# Recognizing a strand edge and its neighbouring helices on citrate lyase acyl carrier protein

An exposed strand edge offers backbone hydrogen bonds in a fixed geometry, while a helical surface offers an uneven mixture of polar, charged and nonpolar side chains. The site considered here, on the citrate lyase acyl carrier protein of Streptococcus pyogenes serotype M1, presents both. The binder, a 123-residue nanobody, has to fit them together and compensate for the water it strips from their polar groups. All structures and outcomes described here are computed rather than measured.

Target sequence: MDIKQTAVAGSLESSDLMITVSPNDEQTITITLDSSVEKQFGNHIRQLIHQTLVNLKVTAAKVEAVDKGALDCTIQARTIAAVHRAAGIDQYDWKEIDSWNV

Starting nanobody: EVQLLESGGGEVQPGGSLRLSCAASGFTGSIAASSWYRQAPGKQREWVSTIYSDGSTYYAESVKGRFTISRDNAKNTLYLQMSSLRAEDTAVYYCATYIESDSSGTVTYNTYWGQGTLVTVKP

Here is the predicted structure of the unmutated complex.
Amino acid sequence: MDIKQTAVAGSLESSDLMITVSPNDEQTITITLDSSVEKQFGNHIRQLIHQTLVNLKVTAAKVEAVDKGALDCTIQARTIAAVHRAAGIDQYDWKEIDSWNV
Amino acid sequence: EVQLLESGGGEVQPGGSLRLSCAASGFTGSIAASSWYRQAPGKQREWVSTIYSDGSTYYAESVKGRFTISRDNAKNTLYLQMSSLRAEDTAVYYCATYIESDSSGTVTYNTYWGQGTLVTVKP
Repeated sequence: MDIKQTAVAGSLESSDLMITVSPNDEQTITITLDSSVEKQFGNHIRQLIHQTLVNLKVTAAKVEAVDKGALDCTIQARTIAAVHRAAGIDQYDWKEIDSWNV
Repeated sequence: EVQLLESGGGEVQPGGSLRLSCAASGFTGSIAASSWYRQAPGKQREWVSTIYSDGSTYYAESVKGRFTISRDNAKNTLYLQMSSLRAEDTAVYYCATYIESDSSGTVTYNTYWGQGTLVTVKP
């Protein structure tokens, strides 16, 4: 997916993640994370966001995430939504997404 | 300087097998993920398979059961074992590698591409 515009998903509430996905002119994925559980789970959260992006065939994006203790399924769901919104895509391939074993 | 070198392409008959390799060198940091993509003449680049650093693998529906992605971490080499090849598998195959570089609060995954290796399945 090509990231064409800035988009947001989620909220700043407890047990949620707010994620912003923006275009990147460089061939990089950058993930900036502010997490209430950074010391124990920060690397896991960044890795899950990255794997979700790669599974969606994203090769370049800027990602800013604020995590208030979201579960893995919430992190993935917010990332999927933000990426689709940022790519201007309203049709989701749920068969493929469900196959990722998350 | 990061270099990805694909090899193993060639001509093969339908039903045949090939093993593609992608050797990565000249990087610092860790490989977070590696993917195979392919592009047939006149078509858009198509995702084929991905392997993550934790060993998890994913495949496009069109290649499931025929292709196997793997990685030798000691050699920093990505493989694609292709079997039961069909005419529609004819393409230039590219490896893509996501290399993590860490800095405080922000993680960057640099995306690198090889130059491609041609696979031709003769009619």

Numbering runs sequentially along each chain, without an antibody scheme. At the start, the binder's CDR3 forms backbone hydrogen bonds along the target from Q27 to L33, and its Y98 and Y109 lie against target I29 and H50. In CDR2, Y52 meets the target helix at Q51, V54 and N55, while Y58 reaches target W100. Framework residue W47 rests against target K57.

## The helical face and the strand beside it

Introduced into the binder, Y98Q and T106L give a predicted affinity that is roughly conserved. Q98 hydrogen-bonds to target H50 but gives up the tyrosine's contacts with I29, V54, V58 and T59. L106 cannot make the threonine's hydrogen bond to target T32, and binder T111 loses its bonds to the target backbone. The new bond to H50, with another from binder D54 to target Q51, may offset these losses. The starting design is retained.

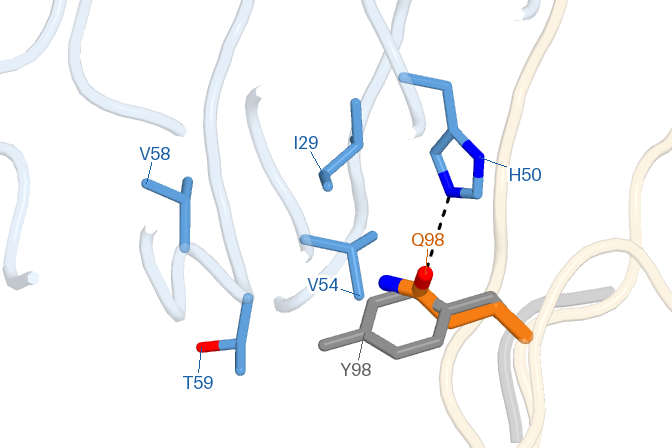
Y98Q beside target I29, H50, V54, V58 and T59, with the old side chain gray, the new one orange and target residues blue. Each close-up shows one of several predicted models, with close polar atoms joined by dashes; some don't hold up in repeat predictions, and the text doesn't count them.

Should the binder carry Y58R, S104P and V107I, its affinity is expected to fall. R58 gains a salt bridge to target E96 but approaches the like charge of target K57, and binder Y52 loses its bonds to the helix backbone. I107 keeps the valine's contacts, and position 104 makes no lasting contact either way. Disturbance of CDR2 or a proline constraint on CDR3 could be responsible, and the candidate is dropped.

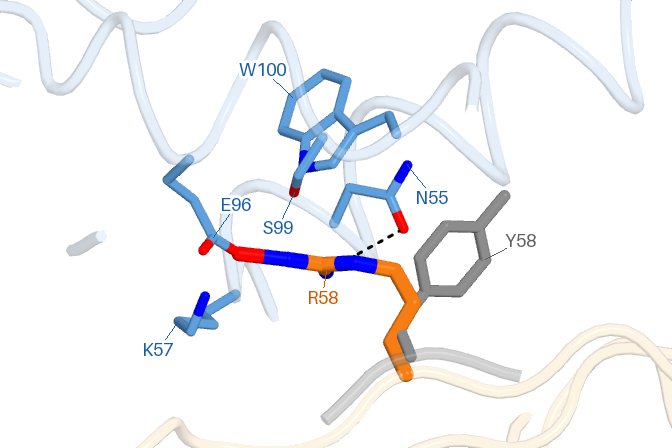
Y58R with target N55, K57, E96, S99 and W100.

Y52H with V107T: predicted binding improves greatly over the starting design. The smaller H52 ring still lies against target Q51 and V54 and hydrogen-bonds to N55. Around it, binder A33 reaches target V54, binder D54 bonds to Q51, and binder Y58 gains contact with N55 while losing its bond to the W100 backbone. T107 keeps the backbone pairing with target I31 but leaves R46. A closer fit against the helix is a plausible cause, though neither change is isolated. Both are carried forward.

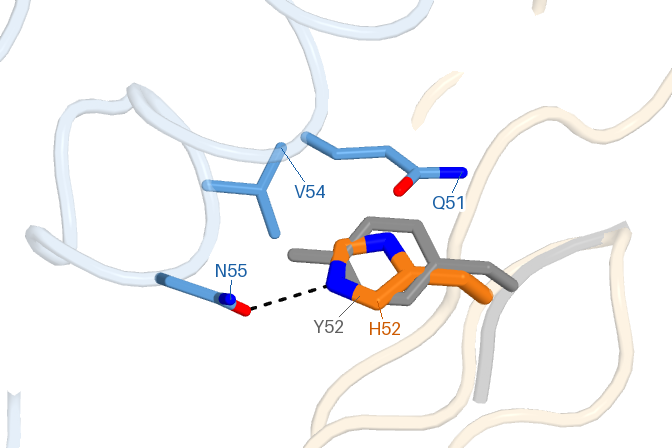
Y52H with target Q51, V54 and N55.

## Charged and polar groups around the site

The likely effect of Y58R, Y98E and T106K is that modelled binding gets neither stronger nor weaker. R58 forms a salt bridge with target E96 and hydrogen-bonds to S99. E98 exchanges broad aromatic contact for a hydrogen bond to target H50, and K106 leaves target T32 to lie along T30. Binder T111 also loses its bonds to the target backbone. Gains and losses appear to cancel, and the changes are not kept.

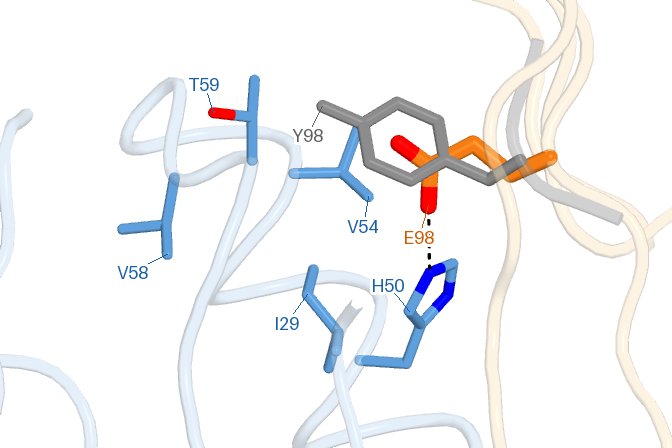
Y98E with target I29, H50, V54, V58 and T59.

If Y58R and N110R were made, binding would be compromised, according to the prediction. Both arginines find acidic partners on the target: R58 pairs with E96, and R110, replacing an asparagine that hardly reaches the surface, pairs with E26. R58 also sits near target K57, but the contacts do not clearly explain the decline. Exposed salt bridges often yield little, because water already solvates both charges well. The best design so far stands.

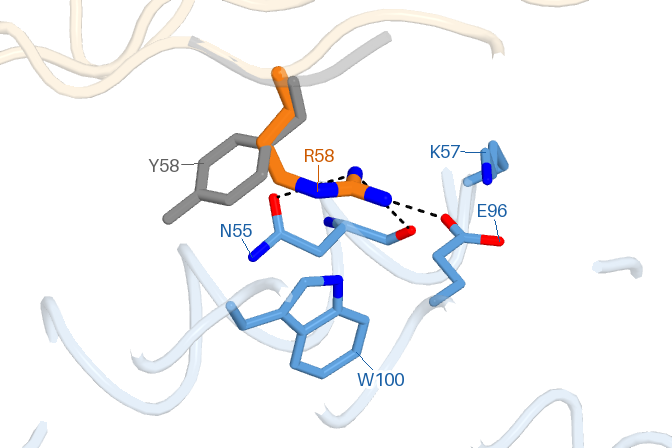
Y58R with target N55, K57, E96 and W100.

## Rings and small side chains facing the target

It seems that T50L, H52L and Y58H, placed in the best design so far, are highly unfavorable to predicted binding. No reliable arrangement of the complex emerges, so the new contacts are unknown. Leucine cannot supply the hydrogen bond from binder H52 to target N55, and L50 adds bulk where threonine only grazes target V54 and N55. Either could matter, as could the smaller ring at 58. The candidate is discarded.

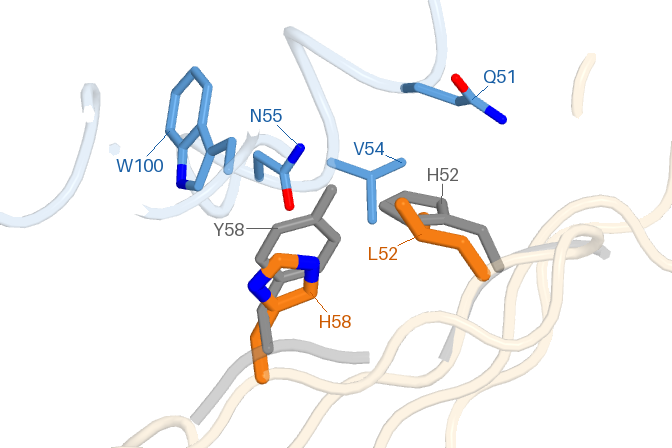
H52L and Y58H with target Q51, V54, N55 and W100.

Introduced together, Y58Q, Y98E and N110P give a lower computed affinity. Q58 preserves the tyrosine's contact with target N55 and W100, while E98 again narrows its reach to H50. P110 makes little contact, but its binder neighbours shift: T108 leaves target T30 and T111 loses its backbone bond to Q27, although Y109 gains one to T28. Proline may distort the paired strand. None of these changes is kept.

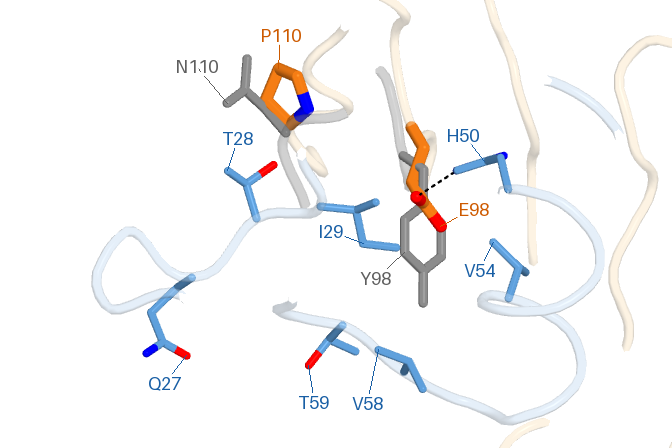
Y98E and N110P with target Q27, T28, I29, H50, V54, V58 and T59.

Should the binder carry S35W, Y58A and Y109N, its predicted affinity will fall steeply. The complex cannot be modelled with confidence, so any explanation rests on the old contacts. The changes remove the rings that cover target N55 and W100 on one side and I29, I31 and H50 on the other, and they put a large indole near target V54. Lost surface and crowding are both plausible, and the candidate is set aside.

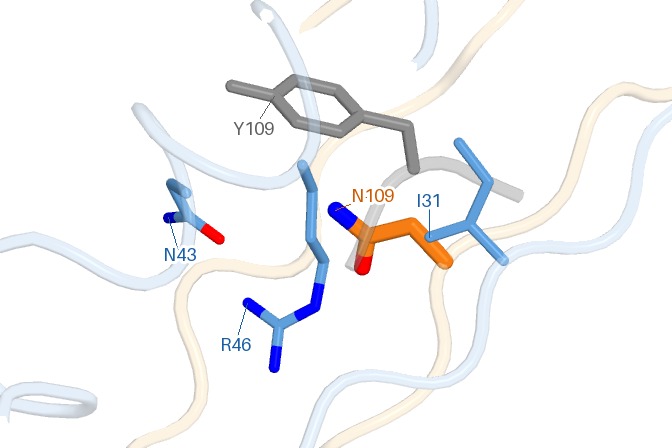
Y109N with target I31, N43 and R46, the old binder laid onto the new pose.

A32Y, T108H and T111Y: computed binding deteriorates sharply against the best design so far. Again the binder's placement is uncertain. Before the changes, binder A32 skirts target H50, T108 lies against target T28 and T30, and T111 meets target Q27 and T59. Each is replaced by a much larger ring, which suggests overcrowding without showing where. The design stays as it is.

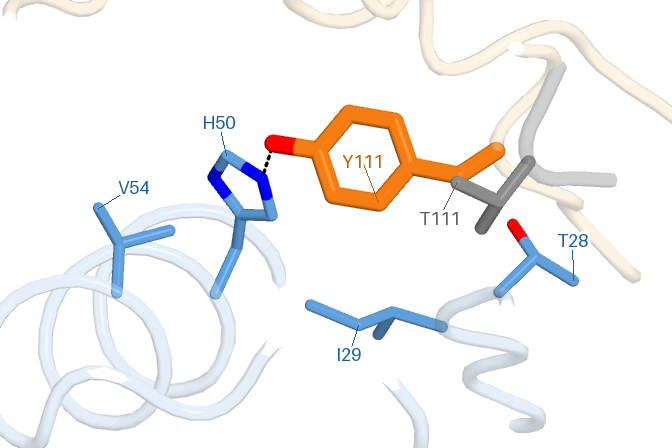
T111Y with target T28, I29, H50 and V54, the old binder laid onto the new pose.

## CDR3 along the strand edge

The likely effect of Y58R, Y98E and T111R is that modelled binding gets stronger. R58 keeps contact with target N55 and W100, adding hydrogen bonds to N55 and a salt bridge to E96, despite the nearby K57. E98 bonds to target H50, while R111 surrenders the threonine's hydrogen bonds and only brushes target T59. Y58R and Y98E are neutral when accompanied by T106K, so the difference lies in gaining R111, keeping T106, or both. The contacts offer no clear reason for R111 to help. This candidate becomes the best design so far.

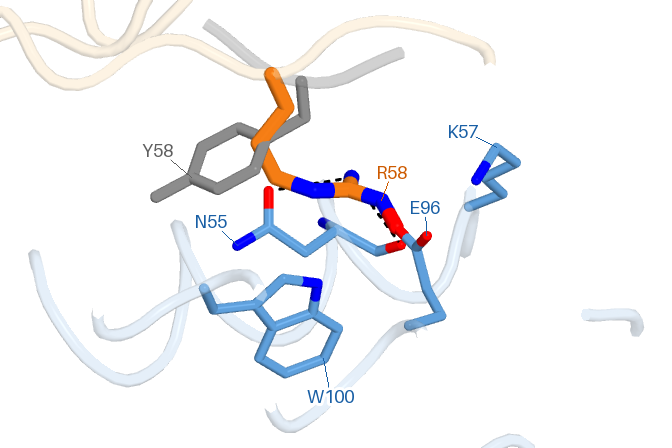
Y58R with target N55, K57, E96 and W100.

If E98A, T106R and T107I were made, predicted binding would probably be compromised. A98 has no group to hydrogen-bond with target H50, R106 trades the bond to target T32 for contact with T30, and binder R58 loses its bond to the N55 side chain. I107 regains contact with target R46, apparently without compensating. Losing the H50 interaction is a reasonable but unproven cause, and the changes are dropped.

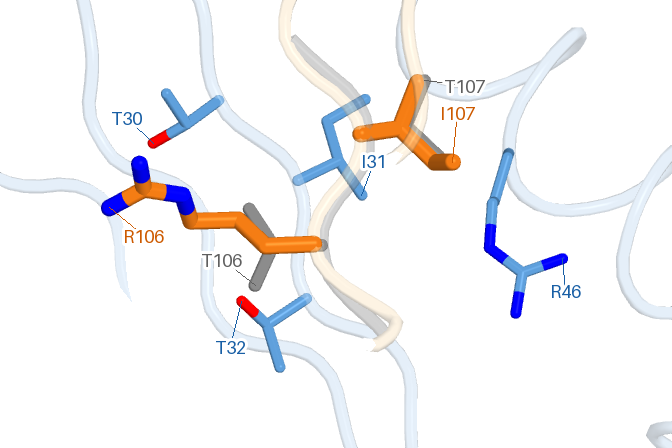
T107I and T106R with target T30, I31, T32 and R46.

It seems that D102E, T106K and N110R, placed in the best design so far, are slightly favorable to predicted binding. R110 adds a salt bridge to target E26 and rests against T28. K106 exchanges the bond to target T32 for contact with T30, and the longer E102 just reaches target N43 and R46. The salt bridge may help, although it also forms in an earlier, weaker candidate. All three changes are carried forward.

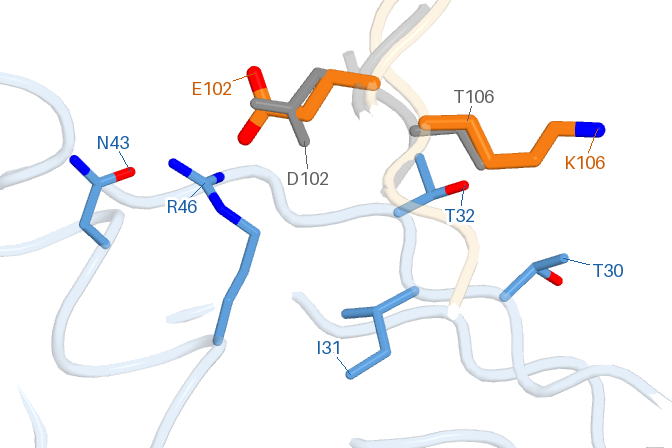
T106K and D102E with target T30, I31, T32, N43 and R46.

## CDR2 against the helices

Introduced into the binder, H52F and G105N leave the computed affinity about the same. F52 covers target Q51 and V54 as histidine does, without the hydrogen bond to N55, and N105 only skims the strand. Binder R58 loses its salt bridge to target E96 but bonds to the W100 backbone. Neither lost interaction appears indispensable here. The changes are not adopted.

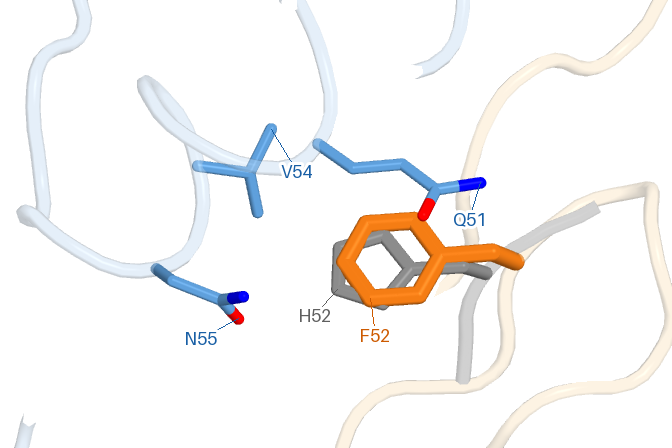
H52F with target Q51, V54 and N55.

Should the binder carry H52Y, R58Y and T107V, its affinity is expected to hold steady. All three restore starting residues. Y52 regains a bond to the backbone of target Q51, Y58 retains contact only with W100, and V107 meets target R46 again. Undoing the pair behind the large early gain thus costs little in this combination, which the contacts do not explain. The value of those residues probably depends on their surroundings, and the best design so far is retained.

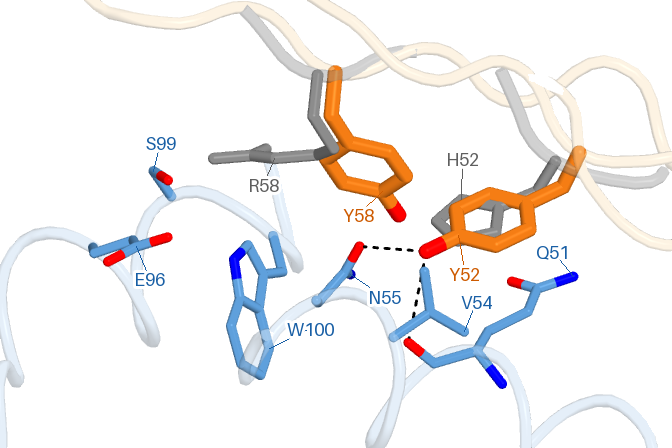
H52Y and R58Y with target Q51, V54, N55, E96, S99 and W100.

## The interface as a whole

The best design overall carries Y52H, Y58R, Y98E, D102E, T106K, V107T, N110R and T111R. It is predicted to bind far better than the start, with a confidently modelled interface.

Final sequence: EVQLLESGGGEVQPGGSLRLSCAASGFTGSIAASSWYRQAPGKQREWVSTIHSDGSTRYAESVKGRFTISRDNAKNTLYLQMSSLRAEDTAVYYCATEIESESSGKTTYRRYWGQGTLVTVKP

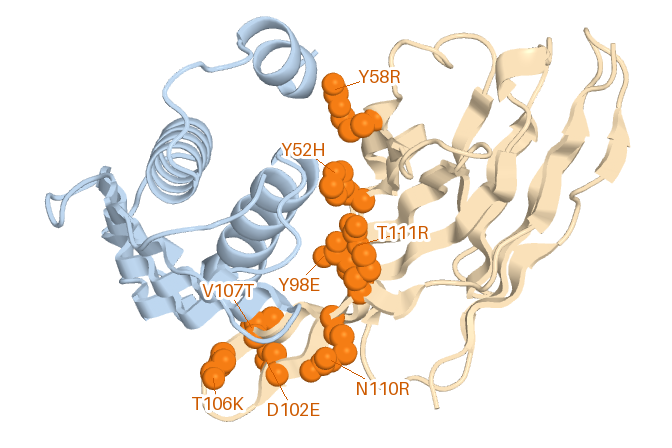
The final complex, with the target pale blue, the binder pale orange and side chains that differ from the start as orange spheres.

The predictions favor a binder whose CDR3 backbone pairs with target I29 and I31 through positions 109 and 107, with the Y109 ring covering I29, I31 and H50. Threonine or valine suits 107, whereas isoleucine appears only in weaker candidates. Position 98 is best served by a side chain that reaches target H50, as glutamate, glutamine and tyrosine do. In CDR2, they favor a ring at 52 over target Q51 and V54, and arginine or tyrosine at 58 against W100. Salt bridges to target E96 and E26 are available but accompany gains only in some combinations.

The predictions disfavor combinations that remove the rings at 52 or 109, or that add bulk at compact binder positions such as 32, 35, 50 and 108. Both candidates with a new proline in CDR3 also fare worse. Because every change comes with others, these preferences apply to combinations more securely than to any single residue.